# Editing a nanobody against the DOCK7 C2 domain

A histidine in a target loop, followed directly by two glutamates, marks the site where this nanobody is modelled to sit. The target is the C2 DOCK-type domain of mouse Dedicator of cytokinesis protein 7 (DOCK7). Every structure here, and every verdict on whether an edit strengthens, weakens or maintains binding, comes from computation rather than experiment.

Target sequence: RNLLYIYPQSLNFANRQGSARNITVKVQFMYGEDPSNAMPVIFGKSSCSEFSKEAYTAVVYHNRSPDFHEEIKVKLPATLTDHHHLLFTFYHVSCQQKQNTPLETPVGYTWIPMLQNGRLKTGQFCLPVSLEKPPQAYSVLSPEVPLPGMKWVDNHKGVFNVEVVAV

Starting nanobody: EVQLVESGGGLVQAGGSLRLSCAASGFTFESDSMYWYRQAPGKQRVVVASIYSSGRAYYSNSVKGRFTISRDNAKNTVYLQMNSLKPEDTAVYYCARIERSGNISRYHWGQGTQVTVSS

Folding the sequences together gives this model.
Amino acid sequence: RNLLYIYPQSLNFANRQGSARNITVKVQFMYGEDPSNAMPVIFGKSSCSEFSKEAYTAVVYHNRSPDFHEEIKVKLPATLTDHHHLLFTFYHVSCQQKQNTPLETPVGYTWIPMLQNGRLKTGQFCLPVSLEKPPQAYSVLSPEVPLPGMKWVDNHKGVFNVEVVAV
Amino acid sequence: EVQLVESGGGLVQAGGSLRLSCAASGFTFESDSMYWYRQAPGKQRVVVASIYSSGRAYYSNSVKGRFTISRDNAKNTVYLQMNSLKPEDTAVYYCARIERSGNISRYHWGQGTQVTVSS
């Protein structure tokens, strides 16, 4: 399998405390937990060069439960390890500045390990979303298992629908 | 230059059907996702359906099961088949293409086509 298609579908932040209402999702293919380890494996939209280290969904404004309508294409590395995973970071986008770049604030995190029992983890997921940055060594853990001390949107209920398809 | 031209709107009774078309030019159509948005009077423009370059489709909950988006890459055309129409579907419908650069999106819109659903 050489390609991975990622479809961020919907998010339900209705029961999230705070003011997150203009929401975008950053998707990264990671090797390990260091933010600098986002791999440049995401295809761009135009034919221009190279792979990107990240992709964003379009911002959905004034909606705490957005539908994203996004397709993200990833070139899979030849060798996958337990440290390879998809990282989803949810941002609230402020219209506070008049400059070219809106201010963004992280409002949630979730992830999908690429391997489960040595096999590529694909299919339809309804993931819980952490309110805080994942703990050290999170890449070998599943967000579907509650970790002691972590805070989760809506008491760890699944709130993020995403589909992953290998081709 | 990107051009999107919608057609097929009109007046229809509740429970009826319409098929919208969007002729596209000025970009590599088969490599891009295409979208239908709608804007009801006094409301913001919202996405109702998308069709990706892979041919897969995704729908907002308000239209799922009633609307079908499709594309014909040979004709550079995207379609929206709207069945079981309700008065709530009354809106101007827009075909859209979205370019992204980081977290910034640039939208290309058609002129829109009016759909009016009478009770």
């Amino acid at each position: 399998r050489n390609l991975l298609y990622i479809y961020p579908q919907s998010l339900n932040f209705a029961n999230r405390q705070g003011s997150a209402r203009n929401i975008t999702v950053k998707v990264q293919f990671m090797y390990g937990e260091d933010p600098s380890n986002a791999m440049p494996v995401i295809f761009g939209k135009s034919s221009c060069s190279e792979f990107s280290k990240e992709a964003y969904t379009a911002v959905v404004y004034h909606n705490r439960s957005p539908d994203f309508h996004e397709e993200i294409k990833v070139k899979l590395p030849a060798t996958l390890t337990d440290h390879h995973h998809l990282l989803f970071t949810f941002y609230h986008v402020s219209c506070q500045q008049k400059q070219n770049t809106p201010l963004e604030t992280p409002v949630g995190y979730t992830w999908i390990p690429m391997l489960q029992n040595g096999r590529l983890k694909t299919g339809q997921f309804c993931l819980p979303v952490s309110l805080e940055k994942p703990p050290q060594a999170y890449s070998v853990l599943s967000p579907e298992v509650p970790l002691p001390g972590m805070k989760w949107v809506d008491n760890h209920k699944g709130v993020f629908n995403v589909e992953v398809v290998a081709v | 230059e990107v051009q999107l031209v919608e057609s097929g709107g009109g007046l229809v009774q509740a429970g009826g059907s319409l098929r919208l078309s969007c002729a596209a030019s000025g970009f590599t159509f088969e490599s891009d996702s295409m979208y239908w948005y709608r804007q009801a009077p006094g409301k913001q423009r919202v996405v109702v359906a998308s069709i990706y370059s892979s041919g897969r489709a995704y729908y907002s909950n308000s239209v799922k099961g009633r609307f079908t988006i499709s594309r014909d890459n040979a004709k550079n055309t995207v379609y929206l088949q709207m069945n079981s129409l309700k008065p709530e579907d009354t809106a101007v419908y827009y075909c859209a293409r979205i370019e992204r650069s980081g977290n910034i999106s640039r939208y290309h819109w058609g002129q829109g086509t009016q759909v009016t659903v009478s009770s």

Residues are numbered sequentially along each chain, making that histidine His69. Each design is made from the incumbent, the best design so far, and compared with it.

## 1. S50M

Problem: What does S50M, in the binder's CDR2, do?

Solution: It ranks far lower, and the start remains the incumbent. Ser50 lies against target His69 and hydrogen-bonds to it, whereas the methionine design has no reliable bound model. The longer side chain probably lacks room, and it also gives up the hydroxyl.

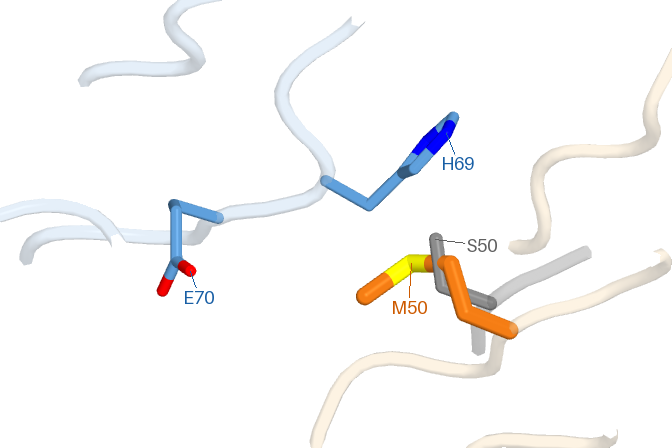
S50M beside target His69 and Glu70, with the old side chain gray, the new one orange and target residues blue. Dashes in these pictures mark polar contacts in a single prediction; a bond that most other predictions lack is treated as absent in the text.

## 2. S53Y

Problem: How does the CDR2 edit S53Y fare?

Solution: Predicted binding is essentially unchanged, so Ser53 stays. The serine hydrogen-bonds to target Glu71, while tyrosine reaches target Lys45 and Lys73 and bonds to the latter's backbone. Elsewhere CDR1 gains contacts, but binder Tyr35 loses its bond to the target's His69 backbone. Gains and losses appear to cancel.

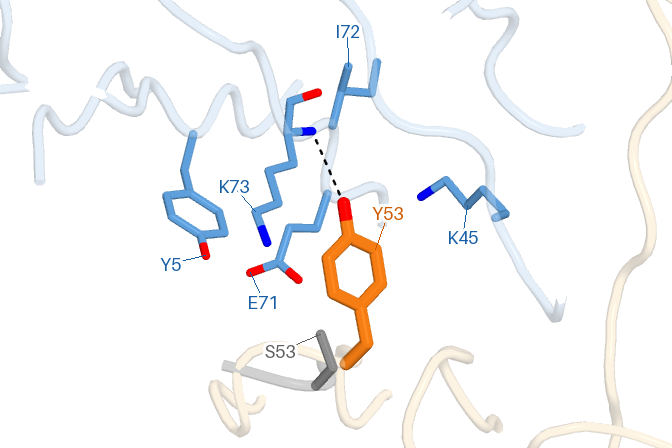
S53Y with target Lys45, Glu71 and Lys73.

## 3. Y52S+Y58N+R100N

Problem: What follows from Y52S+Y58N+R100N, spanning CDR2 and CDR3?

Solution: The edits are predicted to impair binding severely and are dropped. In the incumbent, Tyr52 covers target Tyr7 and His69 through Glu71, Tyr58 meets target Gln9 and His69, and Arg100 forms a salt bridge with target Glu70. The new design cannot be placed with confidence. Smaller polar side chains plausibly leave too much surface uncovered, though no single edit can be blamed.

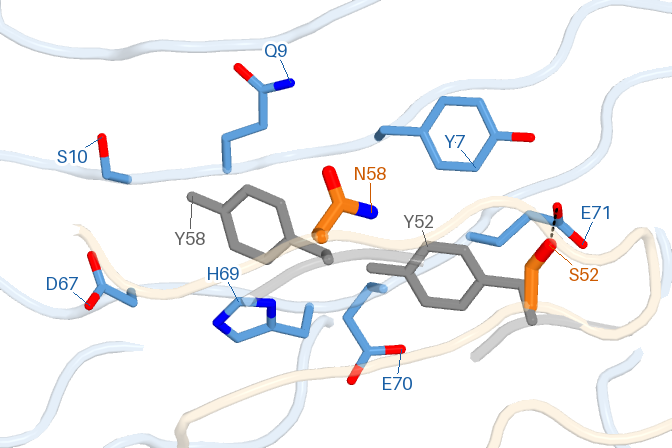
Y52S+Y58N with target Tyr7, Gln9, His69, Glu70 and Glu71.

## 4. N103I

Problem: Where does N103I, in CDR3, rank?

Solution: It ranks far higher and becomes the incumbent. Asn103 touches target Tyr56 and hydrogen-bonds to target Glu104. Isoleucine gives up that bond but nestles among the target's Thr24, Tyr56, Val93, Pro102 and Glu104. This patch offers much nonpolar surface, and burying it is probably worth more than a hydrogen bond that competes with water.

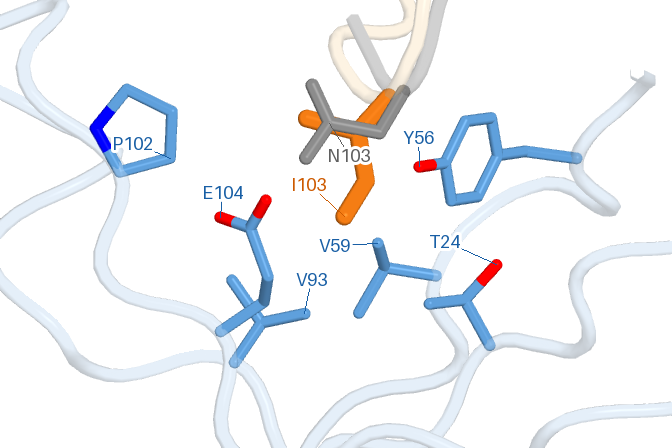
N103I with target Thr24, Tyr56, Val93, Pro102 and Glu104.

## 5. R100V+I103L+S105I

Problem: What is the effect of R100V+I103L+S105I, all in CDR3?

Solution: Predicted binding is greatly reduced, and the incumbent stands. Valine cannot keep Arg100's salt bridge to target Glu70, leucine reshapes the side chain facing target Val93, and isoleucine enlarges a serine that only grazes target Ala58 and Val59. No dependable complex emerges, so the cause is unresolved, but hydrophobicity alone seems insufficient.

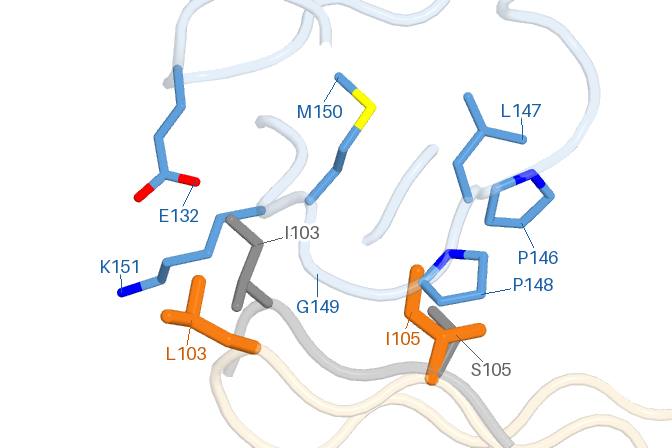
I103L+S105I, with the old binder laid onto the new pose, near target Glu132 and Pro146 through Lys151.

## 6. Y52F+R100Y

Problem: What happens with Y52F+R100Y, in CDR2 and CDR3?

Solution: The pair is predicted to improve binding and is carried forward. Phe52 keeps the tyrosine's packing, without its bond to the target's Glu70 backbone. Arg100 pairs with Glu70 but sits near the like charge of target Lys45. Tyr100 instead rests on Lys45, Ala58 and Glu70 and hydrogen-bonds to the glutamate. Relief of repulsion may contribute, although neither edit is tested alone.

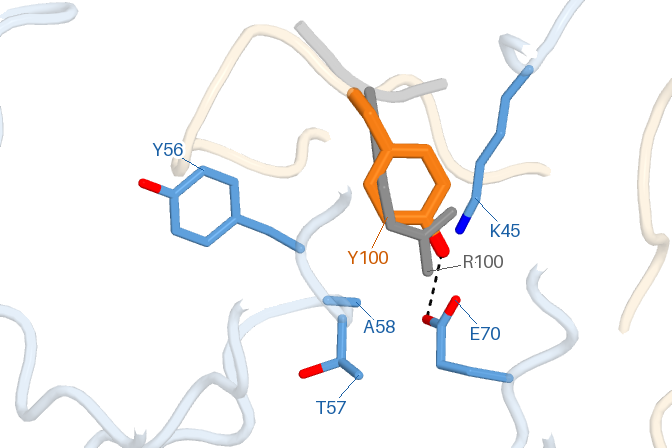
R100Y with target Lys45, Ala58 and Glu70.

## 7. S31D+F52L

Problem: How does S31D+F52L, in CDR1 and CDR2, compare?

Solution: It ranks far lower and is set aside. Ser31 hydrogen-bonds to target Ser47, which Asp31 merely brushes. Leu52 still reaches target Tyr7 and Glu71 but loses the ring's contacts with His69 and Glu70. A flat ring probably spans this surface better than a branched chain, though either edit could be costly.

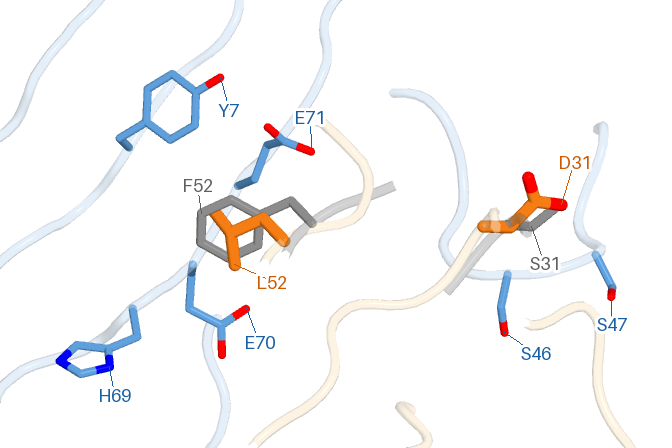
S31D+F52L with target Tyr7, Ser46, Ser47 and His69 through Glu71.

## 8. F52R+Y58N+I98M

Problem: What comes of F52R+Y58N+I98M, across CDR2 and CDR3?

Solution: This combination is expected to hurt badly, so it is not kept. The incumbent's Phe52 and Tyr58 both lie against target Tyr7 and His69, and its Ile98 touches target Ala58. The edited binder finds no convincing placement. Losing both rings is a plausible cause, but the methionine's share is unknown.

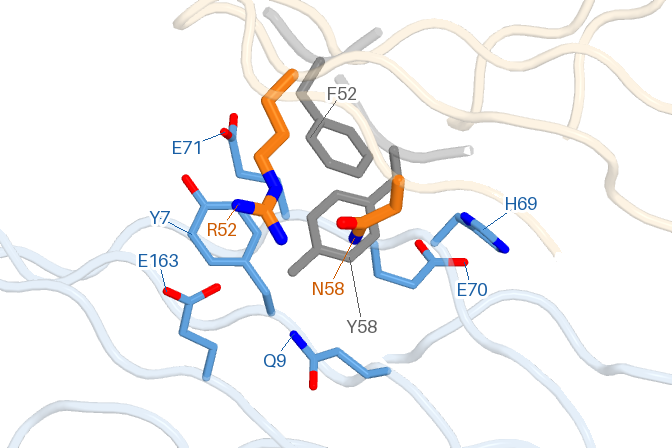
F52R+Y58N with target Tyr7, Gln9, His69 and Glu70.

## 9. D32Y+Y58F+I104L

Problem: With an edit in each CDR, where does D32Y+Y58F+I104L rank?

Solution: It ranks slightly higher and takes over as incumbent. Tyr32 keeps the aspartate's contact with target Ser46, minus the hydrogen bond. Phe58 stays on target Tyr7 and His69 but lets go of Gln9. Ile104 touches target Asn100 and Pro102, whereas Leu104 only skims target Val93. These contacts, mostly losses, do not explain the small gain.

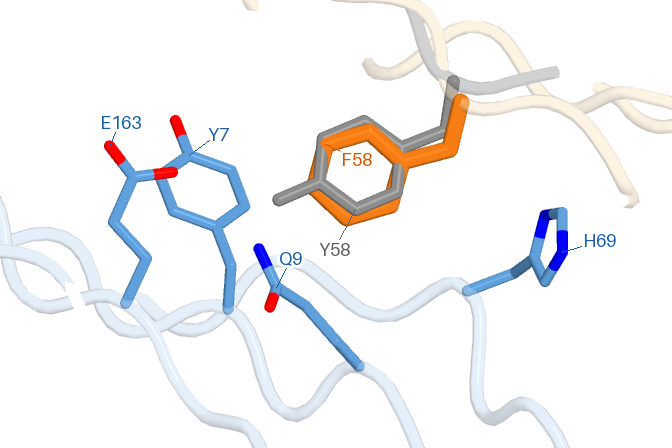
Y58F with target Tyr7, Gln9 and His69.

## 10. Y100D

Problem: What does Y100D do in CDR3?

Solution: Predicted binding is reduced, and Tyr100 stays. Aspartate hydrogen-bonds to target Ser46, abandoning the tyrosine's contacts with Lys45, Ala58 and Glu70. Binder Ile98 and Ile103 also lose some packing. A short acid probably cannot cover this surface, and target Glu70 may repel it.

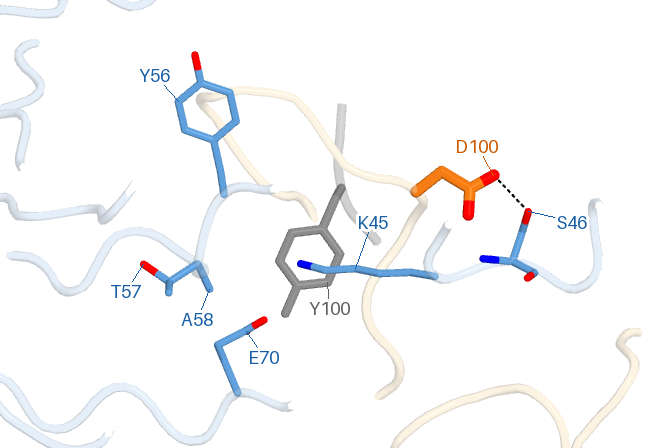
Y100D with target Lys45, Ser46, Ala58 and Glu70.

## 11. F52L+F58Y

Problem: How does the CDR2 pair F52L+F58Y fare?

Solution: It is predicted to impair binding sharply, leaving the incumbent in place. Both phenylalanines contact target Tyr7 and His69, but the new complex is too uncertain to interpret. Tyr58 appears in earlier incumbents, while Leu52 also features in design 7, so suspicion falls mainly on the leucine.

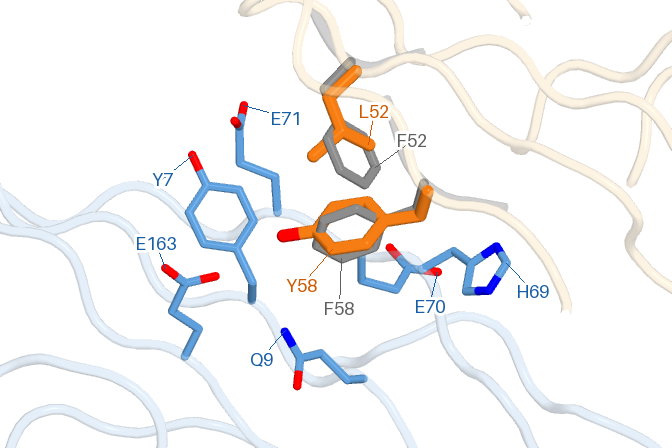
F52L+F58Y with target Tyr7, Gln9 and His69 through Glu71.

## 12. G102V

Problem: What is expected of G102V, in CDR3?

Solution: It is expected to hurt greatly, so Gly102 is retained. Either residue makes only glancing contact near target Tyr56. With valine, however, packing is lost between binder Ser50 and target His69, Ile98 and target Ala58, and Tyr100 and target Glu70, despite some gains elsewhere. Glycine may allow a loop shape that a β-branched residue resists.

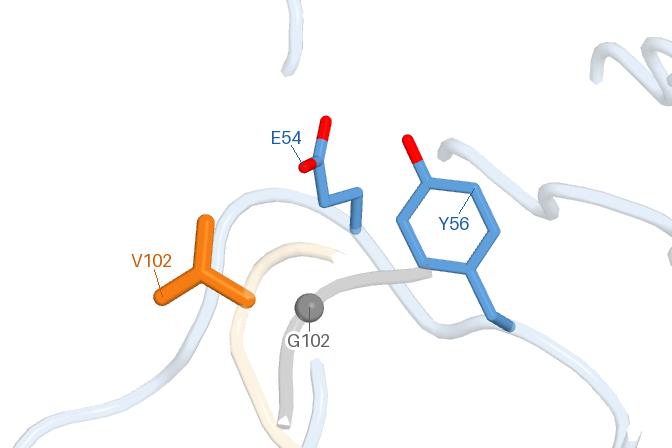
G102V with target Glu54 and Tyr56.

## 13. S31D+I103G+L104I

Problem: Where does S31D+I103G+L104I, in CDR1 and CDR3, land?

Solution: The design ranks far lower and is discarded. Asp31 gains hydrogen bonds to target Ser46, and binder position 104 remains marginal. Glycine gives up Ile103's packing against the target's Thr24, Tyr56, Tyr91, Val93 and Glu104. Vacating that patch is the likeliest cost, although the edit is not isolated.

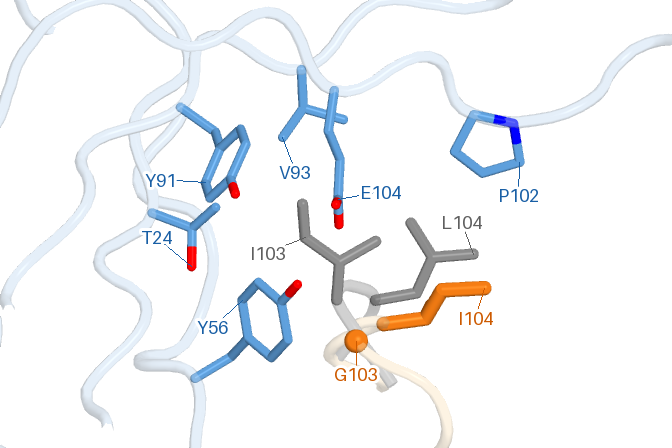
I103G+L104I with target Thr24, Tyr56, Tyr91, Val93, Pro102 and Glu104.

## 14. F58Y+Y100R+I103G

Problem: What results from F58Y+Y100R+I103G, in CDR2 and CDR3?

Solution: Predicted binding is much reduced, and the incumbent holds. Tyr58 keeps target His69 and trades Tyr7 for Gln9. Arg100 restores the salt bridge to target Glu70, along with the like charge near Lys45. Gly103 has no lasting contact. Lost packing and charge repulsion may both contribute.

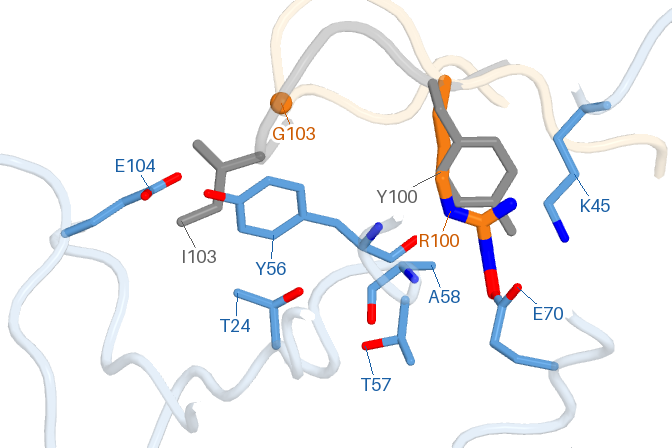
Y100R+I103G with target Lys45, Tyr56, Glu70 and Glu104.

## 15. R56M

Problem: How does R56M, in CDR2, compare?

Solution: It ranks lower, so Arg56 stays. Both side chains lean on target Tyr7, but only arginine forms a salt bridge with target Glu163. Because the packing survives, this single edit suggests that the charge pair itself is useful.

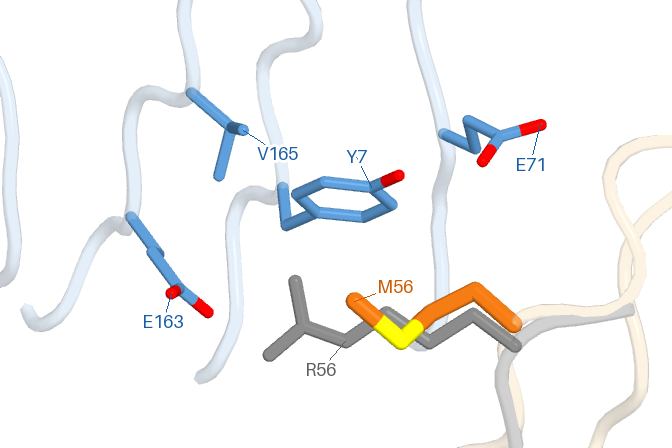
R56M with target Tyr7 and Glu163.

## 16. S53P

Problem: What does S53P do in CDR2?

Solution: It is expected to help, and this design becomes the incumbent. In this background, serine and proline alike only brush target Glu71, so contacts do not account for the gain. Proline restricts the backbone and may steady CDR2 in its bound shape, which the tyrosine of design 2 would not do.

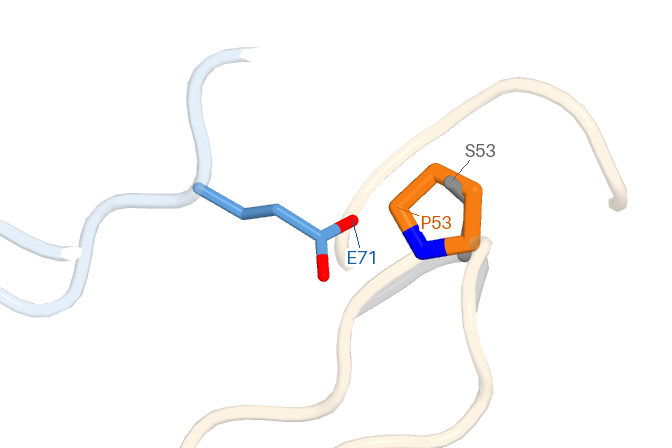
S53P with target Glu71.

## 17. S31D+I103G+R106I

Problem: What is the effect of S31D+I103G+R106I, in CDR1 and CDR3?

Solution: The edits are predicted to impair binding and are not adopted. Where Ser31 grazes target Lys45, Asp31 lies against it and hydrogen-bonds to target Ser46. Binder position 106 has no stable contact either way. Gly103 makes a backbone bond to target Glu104 but loses the isoleucine's broad packing, which the new polar contacts apparently fail to replace.

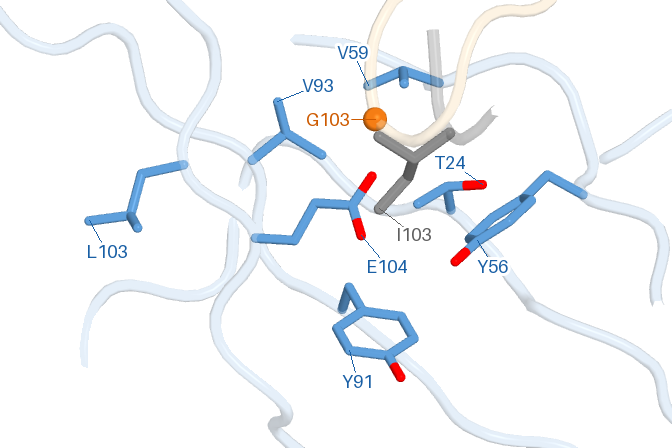
I103G with target Thr24, Tyr56, Tyr91, Val93 and Glu104.

## The overall best and what the target wants

Design 16 is the overall best and ranks far higher than the start. It carries D32Y+Y52F+S53P+Y58F+R100Y+N103I+I104L, and its interface is predicted with confidence.

Final sequence: EVQLVESGGGLVQAGGSLRLSCAASGFTFESYSMYWYRQAPGKQRVVVASIFPSGRAFYSNSVKGRFTISRDNAKNTVYLQMNSLKPEDTAVYYCARIEYSGILSRYHWGQGTQVTVSS

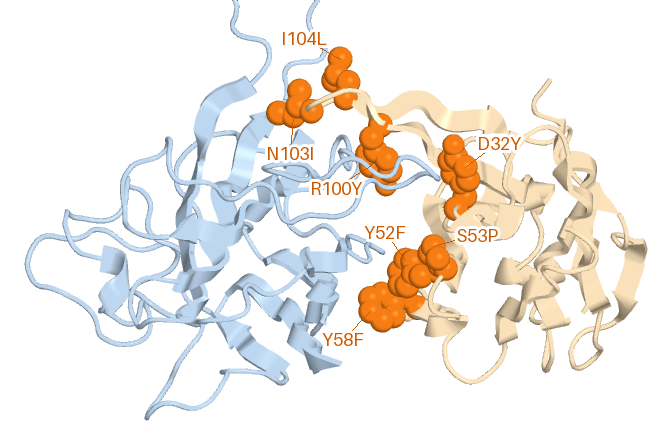
The whole final complex, with the target pale blue, the binder pale orange and side chains that differ from the start as orange spheres.

Around target His69 and Tyr7, the predictions favor aromatic rings at binder positions 52 and 58, where hydroxyls appear dispensable, and a small hydrogen-bonding serine at 50. Binder Tyr35 and Val47 also meet His69, and Ser54 bonds to target Glu71, though none of these is varied. Arg56 is preferred opposite target Glu163, and proline at binder position 53.

In CDR3, they favor isoleucine at 103, the largest gain from a single edit, on the target patch around Tyr56, Tyr91 and Val93. At binder position 100 they lean toward a neutral tyrosine lying between the opposite charges of target Lys45 and Glu70.

The predictions disfavor methionine at binder position 50 or 56, aspartate at 100 and valine at 102. Designs that remove the ring at 52 or the side chain at 103 also rank lower, always in combination with other edits. Overall, they favor keeping well-fitted packing over trading it for extra hydrogen bonds.